# Substitutions in an antibody Fv at its interface with cytidine deaminase

The binder covers a surface of cytidine deaminase, from a bacterium of the Terrabacteria group, that comprises the N-terminal helix, a turn with its flanking strands, and the end of another helix with the loop that follows it. This surface mixes charged side chains and exposed backbone with a few nonpolar patches.

Target sequence: MDNIWNDLYNAAKRVQNGREISPFIEAGGVSAALLTKSGNIYVGVCIDTACSLGMCAERNAIANMITNGESKIDKLVALMPNGKTGMPCGACRELMMQLDKESGEIEILLDIESQKTVRLKELVPEWWGNERFE

Starting Fv: VH: QVQLQESGPGLVKPSETLSLTCAVSGYSISSFFKLGWIRQPPGKGLEWIGSINLQGITSYNPSLKSRVTISVDTSKNQFSLKLSSVTAADTAVYYCAGPLQGGVHDENWGQGTLVTVSS VL: QSVLTQPPSVSAAPGQKVTISCSGSSSSSSRMVVSWYQQLPGTAPKRLIYDDSTRLSGIPDRFSGSKSGTSATLGITGLQTGDEADYYCGTFDTSLGWVFGGGTKLEIK

The two are predicted to dock like this:
């Protein structure tokens, strides 16, 4: 299983297809793949809209996961249109932190070549919600 | 109703390739989230062999990885297991199962088929 | 290199309660997500519980799952003769893939 980061990267890449949906909506330029603690992969793409109705790729992947009865993330990859990895936005970080008391241990891919990662807790220092899990 | 059924030779000679097929009815295999193979030597516990998901990503038990291939034939609504270079230790009941996913979905297992490795 | 350890057997009388333990390695067991399976004699396994404690549809609430420290537990109350089976825990490991415990035989006496 040492290639799990490659599997996630490729899963995100396969759904990445930046396109115009309508004059109001572009989608698919940013993609994400997550691995659950049960070993399942869920993917999502960004939706960019007029009037700020959009949804990040990570949140779409999380919605897919939750719809399918899971809530515990182990690993996450997000891909920018240029093929490089990106960090989740603040809204995506907050959603992940609220999902599970161990979400701070989620590994997020910094770079596919080196497979360097960062833990979500390092991206959300002094998170406001820690005491609510206690 | 979804049904999975294993088929293949019940007897395989040592050093040959064990080849099994799982036929799926009542559901399109191209829509299954993840499909897998599990085996159980007689009188012993369950051992995961491997799986394949919607993205075509395979995952194999490391102890078997060099000898295992799982593949899908969507036109026949079937998926398969090949295990090469078998020995007596590969004698087991072989199960196919799917969808292997989080708990909102029923997980269906085949009845199992015994494969004996003997000369 | 056993990843999940279960007792080989447990026994109890009809109507009683039994627990079956499943222990992983101490460094990873608190972050593991555990499923439980029942295998009735001569049949394929059936998943009872996923995500440590969530029952699948149709599974009676006398089956329960929990996790404490480094150990997961399947509890069965109101034991019936039809509960006599082998019970397995399972989890995903990023290095090994899906792993099952060795199984626990439940005898109803």
């Amino acid at each position: 299983m040492d290639n799990i980061w490659n599997d996630l990267y490729n899963a995100a890449k396969r759904v990445q297809n930046g396109r115009e949906i309508s004059p109001f909506i572009e989608a698919g330029g940013v993609s994400a793949a997550l691995l659950t603690k049960s070993g399942n992969i869920y993917v999502g793409v960004c939706i960019d809209t007029a009037c700020s109705l959009g949804m990040c790729a990570e949140r779409n992947a999380i919605a897919n996961m939750i719809t399918n009865g899971e809530s515990k993330i182990d690993k996450l990859v997000a891909l920018m249109p240029n093929g490089k990895t990106g960090m989740p936005c603040g809204a995506c970080r907050e959603l992940m932190m609220q999902l599970d008391k161990e979400s701070g241990e989620i590994e997020i891919l910094l770079d596919i070549e080196s497979q360097k990662t960062v833990r979500l807790k390092e991206l959300v220092p002094e998170w406001w919600g820690n005491e609510r899990f206690e | 109703q979804v049904q999975l059924q294993e088929s293949g030779p019940g007897l395989v000679k040592p050093s040959e390739t064990l080849s099994l097929t799982c036929a799926v009815s009542g559901y399109s295999i191209s829509s299954f989230f993840k499909l897998g193979w599990i085996r159980q030597p007689p009188g012993k516990g369950l051992e995961w062999i491997g799986s394949i998901n919607l993205q075509g990503i395979t995952s194999y038990n490391p102890s078997l990885k060099s000898r295992v291939t799982i593949s899908v034939d969507t036109s026949k609504n079937q998926f398969s297991l090949k295990l090469s270079s078998v020995t007596a230790a590969d004698t087991a009941v072989y199960y196919c199962a799917g969808p292997l996913q989080g708990g909102v979905h029923d997980e269906n297992w085949g009845q199992g088929t015994l494969v004996t490795v003997s000369s | 290199q056993s990843v999940l350890t279960q007792p080989p057997s447990v026994s109890a009388a009809p109507g009683q309660k039994v627990t079956i333990s499943c222990s992983g390695s101490s460094s990873s067991s608190s972050r593991m997500v555990v499923s439980w399976y029942q295998q009735l004699p001569g049949t394929a396994p059936k998943r009872l519980i996923y995500d440590d404690s969530t029952r699948l549809s149709g599974i009676p609430d006398r089956f329960s799952g929990s996790k404490s420290g480094t150990s997961a537990t399947l509890g069965i109350t109101g034991l019936q003769t039809g509960d006599e089976a082998d019970y397995y825990c399972g989890t995903f490991d990023t290095s090994l893939g899906w792993v099952f415990g060795g199984g626990t035989k439940l005898e109803i006496k």

All structures and effects on binding described here are computed, not measured. Binder residues carry the prefix VH or VL and are numbered sequentially along each chain, while residues without a prefix belong to the target. Each mutant is built on, and compared with, the baseline, meaning the best design so far.

## The contacts at Lys72 and Asp7

VL D52E is flagged as a substitution that may leave predicted affinity unchanged. VL Asp52, in CDR-L2, forms a salt bridge with Lys72, whereas the longer glutamate only grazes it. The bridge therefore seems to contribute little, as is common for exposed ion pairs. The baseline keeps aspartate.

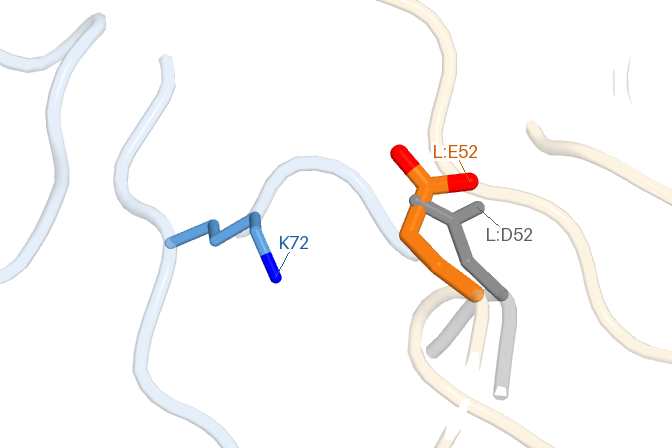
VL D52E beside Lys72, with the old side chain in gray, the new one in orange and the target in blue. In every panel, a dashed line is a polar contact in that particular model; the text counts only contacts that most of the models share.

With VH I57V and VL Y50N, the complex is predicted to hold about as well as before. In CDR-H2, valine rests against Asp7 as isoleucine does. Framework residue VL Tyr50 gives up a marginal contact with Gly69 on becoming asparagine, and VL Val33 gains one with Ser38. These small changes fit the neutral result, and neither substitution is kept.

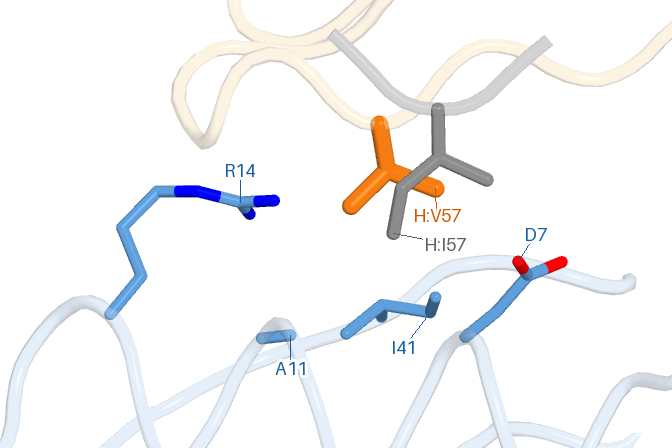
VH I57V with Asp7, Ala11, Arg14 and Ile41.

Compared with the baseline, VH I57H produces looser predicted binding. Histidine still lies against Asp7 and even adds a hydrogen bond to it, so the contacts alone do not explain the loss. One possibility is that the site suits a compact aliphatic group, and that the bond does not repay the cost of stripping water from a polar ring. Isoleucine stays.

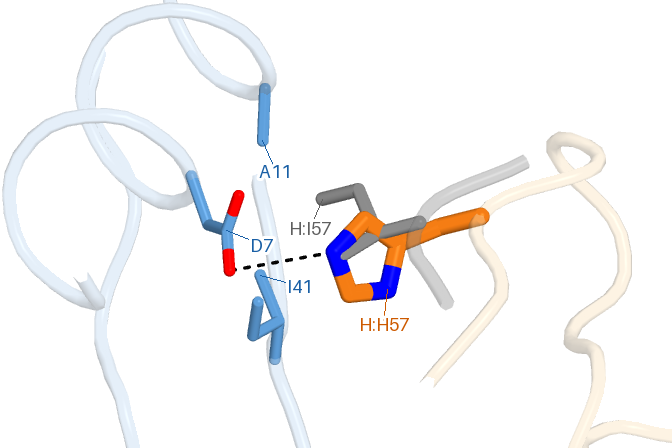
VH I57H with Asp7, Ala11 and Ile41.

## CDR-H1 over Asn40 and Tyr42

The modelled grip of the VH F33W mutant is neither clearly tighter nor looser than before. Phenylalanine lies against Asn40 and Tyr42, while tryptophan hydrogen-bonds to Asn40 and leans on Asn68. One set of contacts appears to be traded for another of similar value, and the baseline is unchanged.

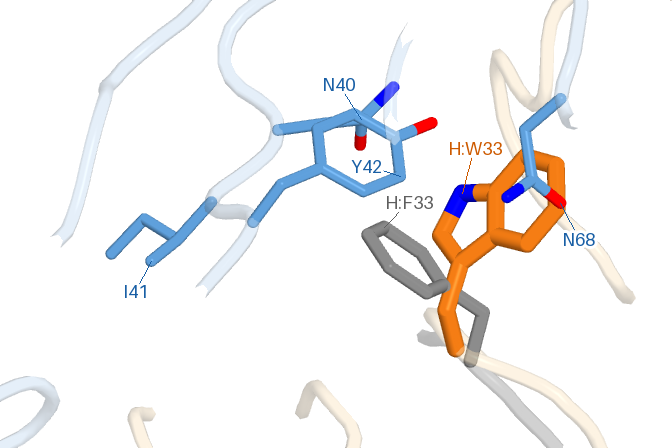
VH F33W with Asn40, Ile41, Tyr42 and Asn68.

VH F33T registers as possibly neutral for predicted affinity. The small threonine loses the ring's packing against Asn40 and Tyr42 and only brushes Tyr42 and Asn68. An aromatic ring thus seems dispensable here, although threonine offers no advantage and is not adopted.

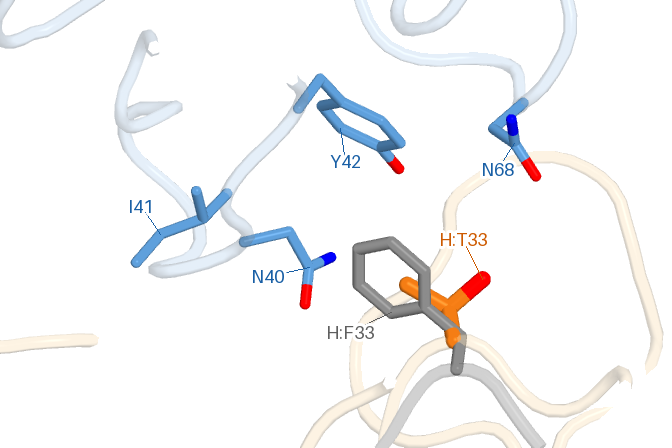
VH F33T with Asn40, Ile41, Tyr42 and Asn68.

## The surface facing VL

After VL S95M, the complex is expected to remain about as stable as before. VL Ser95, in CDR-L3, has no consistent partner, whereas methionine forms a main-chain hydrogen bond with the backbone of Met1. Elsewhere, VH Lys65 meets Asp2 and VL Phe92 meets Leu35. Chain termini are often mobile, which may limit the value of contacts with Met1 and Asp2. Serine is retained.

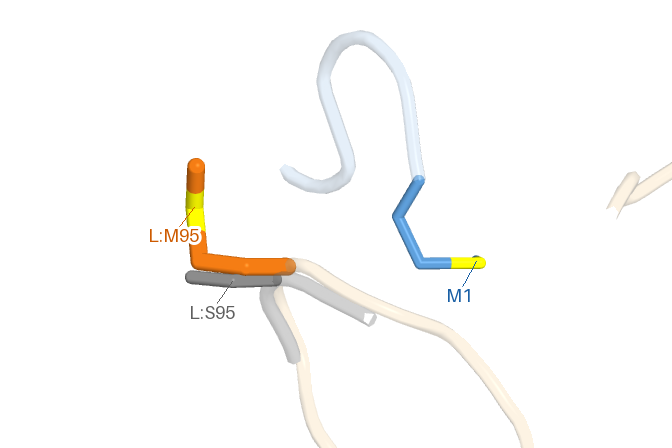
VL S95M beside Met1.

Relative to the baseline, VH F33L with VL R31Y gives roughly equivalent predicted binding. Leucine preserves the contacts of phenylalanine with Asn40 and Tyr42. In CDR-L1, VL Arg31 skims Lys37, Glu102 and Glu105, while tyrosine settles against Lys37, Lys72 and Glu102. The closer packing brings no net benefit in this pairing, and neither substitution is carried forward.

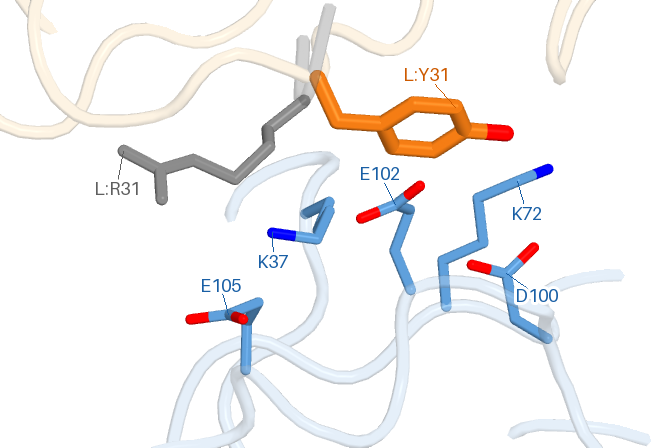
VL R31Y with Lys37, Lys72, Glu102 and Glu105.

The VL D51E mutant is predicted to grip the target more tightly. VL Asp51 lies against Lys72 and forms a salt bridge with it. Glutamate, longer by a methylene, instead hydrogen-bonds to the backbone of Ser71 and Lys72 and to the Ser71 side chain, while resting against Glu70 and Lys72. VL Tyr50 also closes onto Gly69.

The added reach probably lets the carboxylate engage the loop's main chain, which is less mobile than the tip of a lysine. This apparently outweighs the nearby negative charge of Glu70. VL D51E enters the baseline.

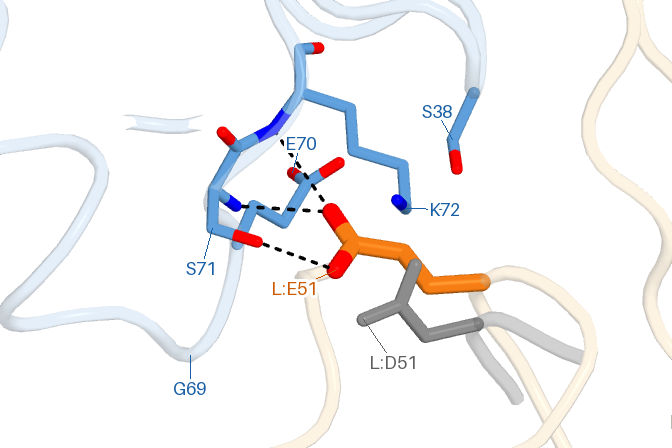
VL D51E with Gly69, Glu70, Ser71 and Lys72.

VL D52T with VL F92L is flagged for a possible large loss of predicted affinity. In the baseline, VL Asp52 hardly reaches Lys72, while VL Phe92 covers Leu35, Ser38 and Gly39. The mutant cannot be placed reliably on the target, so its contacts are unknown. Removing a flat ring from the glycine-containing turn is a plausible cause, but the two effects are not separated. Both substitutions are discarded.

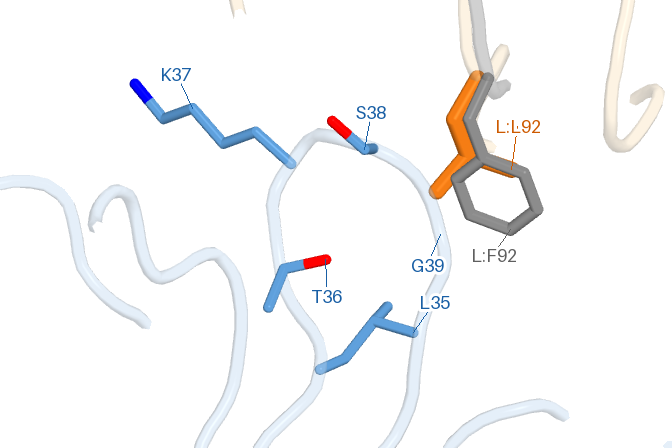
VL F92L with Leu35, Lys37, Ser38 and Gly39.

Owing to VH N53K and VL E51L together, the modelled complex weakens sharply. Its binding geometry is too uncertain for new contacts to be assigned. A leucine side chain cannot reproduce the hydrogen bonds of VL Glu51 to Ser71 and Lys72, and lysine adds length and charge where VH Asn53 lightly touches the nonpolar Ile41. Either change could be responsible, and neither is kept.

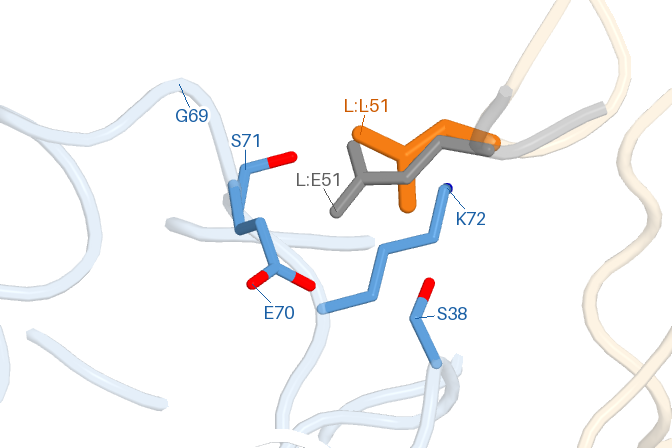
VL E51L, laid onto the earlier design's pose, with Gly69, Glu70, Ser71 and Lys72.

## CDR-H2 along the N-terminal helix and Ile41

Against the baseline, VH S59Y yields tighter predicted binding. Serine makes no lasting contact with the target, whereas tyrosine hydrogen-bonds to Asp7. The ring likely acts as a rigid spacer that carries a hydroxyl across a gap too wide for serine. VH S59Y is carried forward.

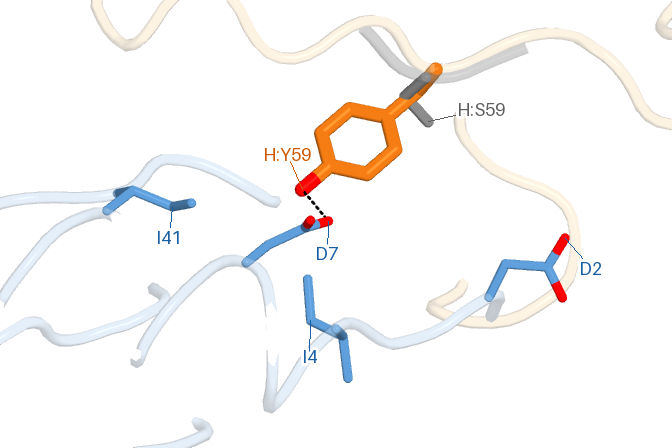
VH S59Y with Asp2, Ile4, Asp7 and Ile41.

The mutant combining VH L54Y and VH Q55L has a firmer computed hold on the target. VH Leu54 has no regular partner, but tyrosine hydrogen-bonds to the backbone of Ile41. VH Leu55 maintains the contact of glutamine with Ile41, lies along Arg14 and bonds to that arginine through its own backbone. Meanwhile, VH His105 loses its hydrogen bond to Asn68.

Leucine plausibly suits the nonpolar surface formed by Ile41 and the stem of Arg14, although the gain belongs to the pair. Both substitutions join the baseline.

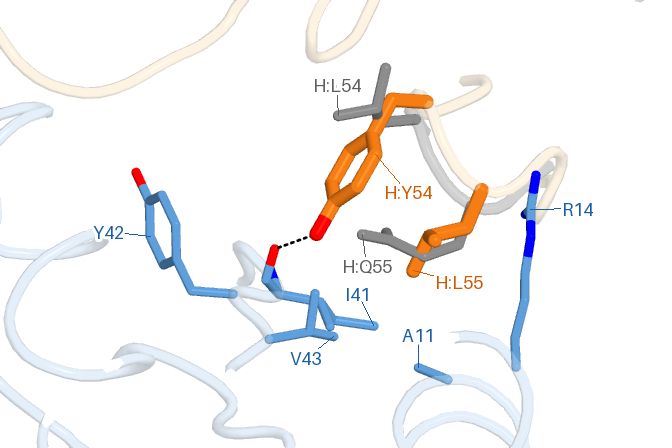
VH L54Y and VH Q55L with Ala11, Arg14, Ile41, Tyr42 and Val43.

For VH G56W with VL S95I, the prediction is that affinity may not change. Tryptophan, like the glycine it replaces, only grazes Arg14, and isoleucine loses the faint contact of VL Ser95 with Met1. The extra bulk seems to find nothing to bury itself against, and the baseline stands.

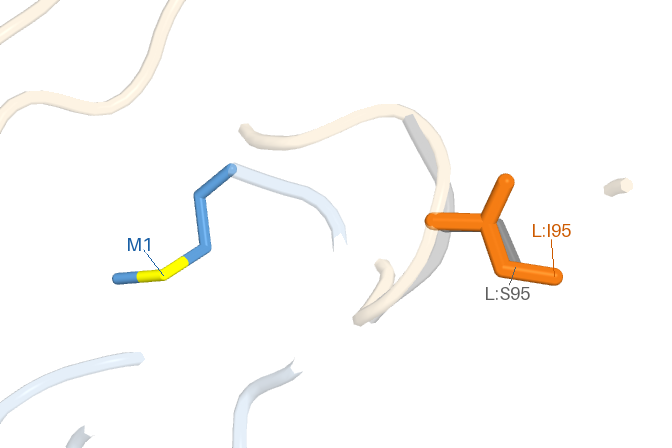
VL S95I beside Met1.

Compared with the baseline, the paired reversions VH L55Q and VL E51D produce much looser predicted binding. Glutamine keeps the backbone hydrogen bond to Arg14 but lies against Val43 instead of Arg14 and Ile41. Aspartate regains the Lys72 salt bridge and forfeits the hydrogen bonds to the loop.

Other contacts shift as well. VH Phe33 leaves Asn40 and Tyr42, and VH Trp48 leaves Met1, while VH His105 regains Asn68 and VL Phe92 regains Leu35. The loss agrees with the earlier gains, though it cannot be divided between the reversions. Neither is retained.

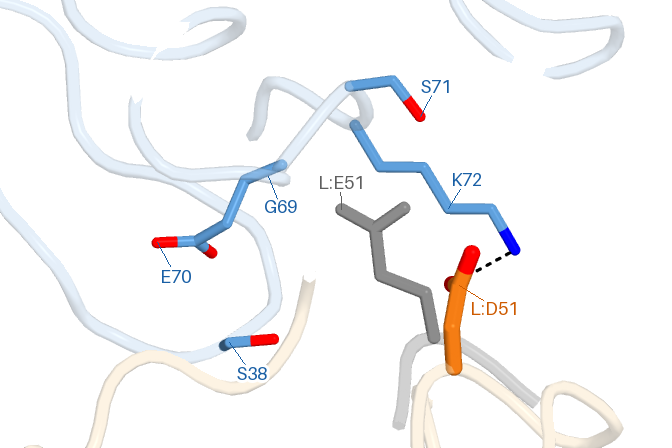
VL E51D with Gly69, Glu70, Ser71 and Lys72.

The predicted grip of the VH L55A mutant is far looser than before. Alanine keeps only a glancing contact with Arg14, losing both the packing against Arg14 and Ile41 and the backbone hydrogen bond. This single substitution suggests that the position needs enough side chain to fill the space between helix and strand, which may also hold its backbone in place. Leucine stays.

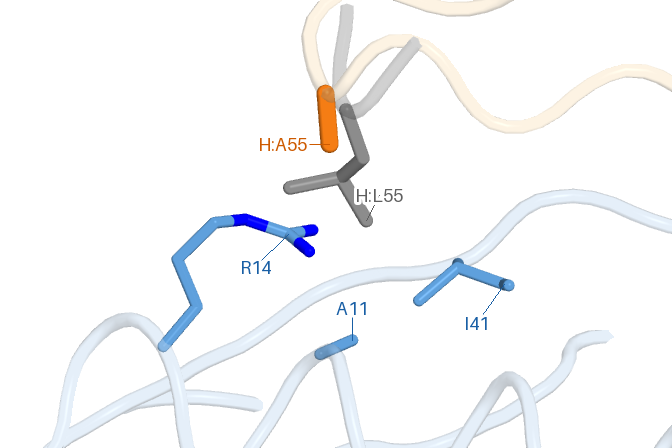
VH L55A with Ala11, Arg14 and Ile41.

## CDR-H1 and CDR-H3 around Asn40 and Asn68

VH F33L with VH P99L is flagged for a possible gain in predicted affinity. VH Leu33 sits against Tyr42 and Asn68, whereas phenylalanine covers Asn40 and Tyr42. VH Leu99 just reaches Asn40, where proline has no stable contact. Further along CDR-H3, VH Gly103 forms a main-chain hydrogen bond with the backbone of Thr67, and VH His105 bonds to the backbone of Asn68 and rests on Glu70. VH Val104 moves off Asn68.

Removing the proline may free the loop to settle against the helix end. The earlier neutral mutant containing VH F33L fits this reading but does not isolate VH P99L. Both substitutions are carried forward.

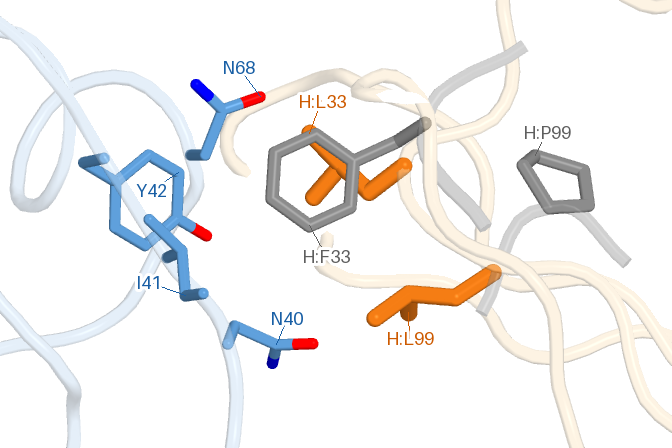
VH F33L and VH P99L with Asn40, Ile41, Tyr42 and Asn68.

With VH K34N, the complex is expected to stay about as strong as before. VH Lys34 hydrogen-bonds to Asn40, which the shorter asparagine scarcely reaches. That bond therefore appears to add little, and the baseline keeps lysine.

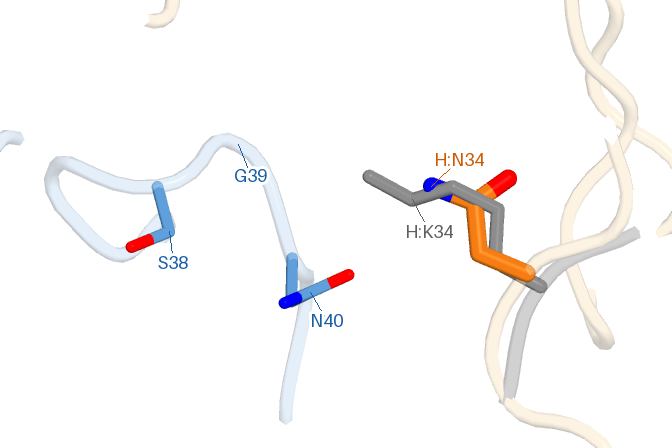
VH K34N with Ser38, Gly39 and Asn40.

## The interface as a whole

The best design carries VH F33L, L54Y, Q55L, S59Y and P99L together with VL D51E. It is predicted to bind far better than the starting Fv, and its interface is modelled with confidence.

Final Fv: VH: QVQLQESGPGLVKPSETLSLTCAVSGYSISSFLKLGWIRQPPGKGLEWIGSINYLGITYYNPSLKSRVTISVDTSKNQFSLKLSSVTAADTAVYYCAGLLQGGVHDENWGQGTLVTVSS VL: QSVLTQPPSVSAAPGQKVTISCSGSSSSSSRMVVSWYQQLPGTAPKRLIYEDSTRLSGIPDRFSGSKSGTSATLGITGLQTGDEADYYCGTFDTSLGWVFGGGTKLEIK

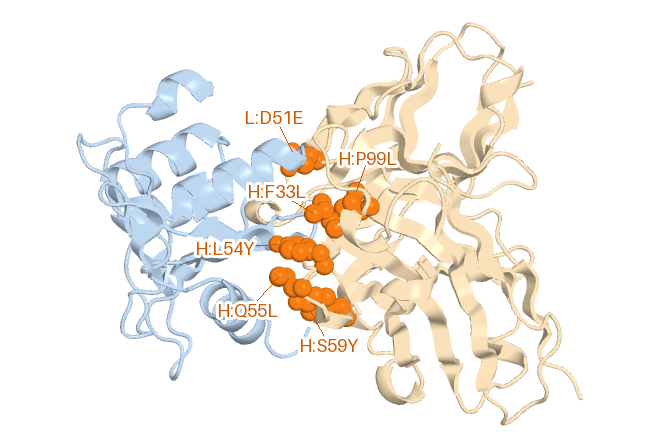
The final complex, with the target in pale blue, the binder in pale orange and the side chains that differ from the start as orange spheres.

The predictions favor a binder that reaches the target's exposed backbone and covers the nonpolar patch at Ile41. On VL, this means glutamate at position 51, long enough to hydrogen-bond to Ser71 and Lys72, and probably an aromatic ring at position 92 over Ser38 and Gly39. On VH, they favor leucine at 55 by Arg14 and Ile41, a compact aliphatic residue at 57, and tyrosine at 59 reaching Asp7. VH Tyr54, bonded to the Ile41 backbone, is supported only alongside VH Leu55. Likewise, VH Leu33 and VH Leu99 are supported as a pair, with CDR-H3 bonded to the backbone of Thr67 and Asn68.

Extra bulk at VL 31, VL 95 or VH 56 brings no computed benefit in the mutants tried, and a salt bridge to Lys72 seems a poor replacement for bonds to its loop. The predictions argue against alanine at VH 55, histidine at VH 57 and aspartate at VL 51, and against pairing VL D52T with VL F92L or VH N53K with VL E51L.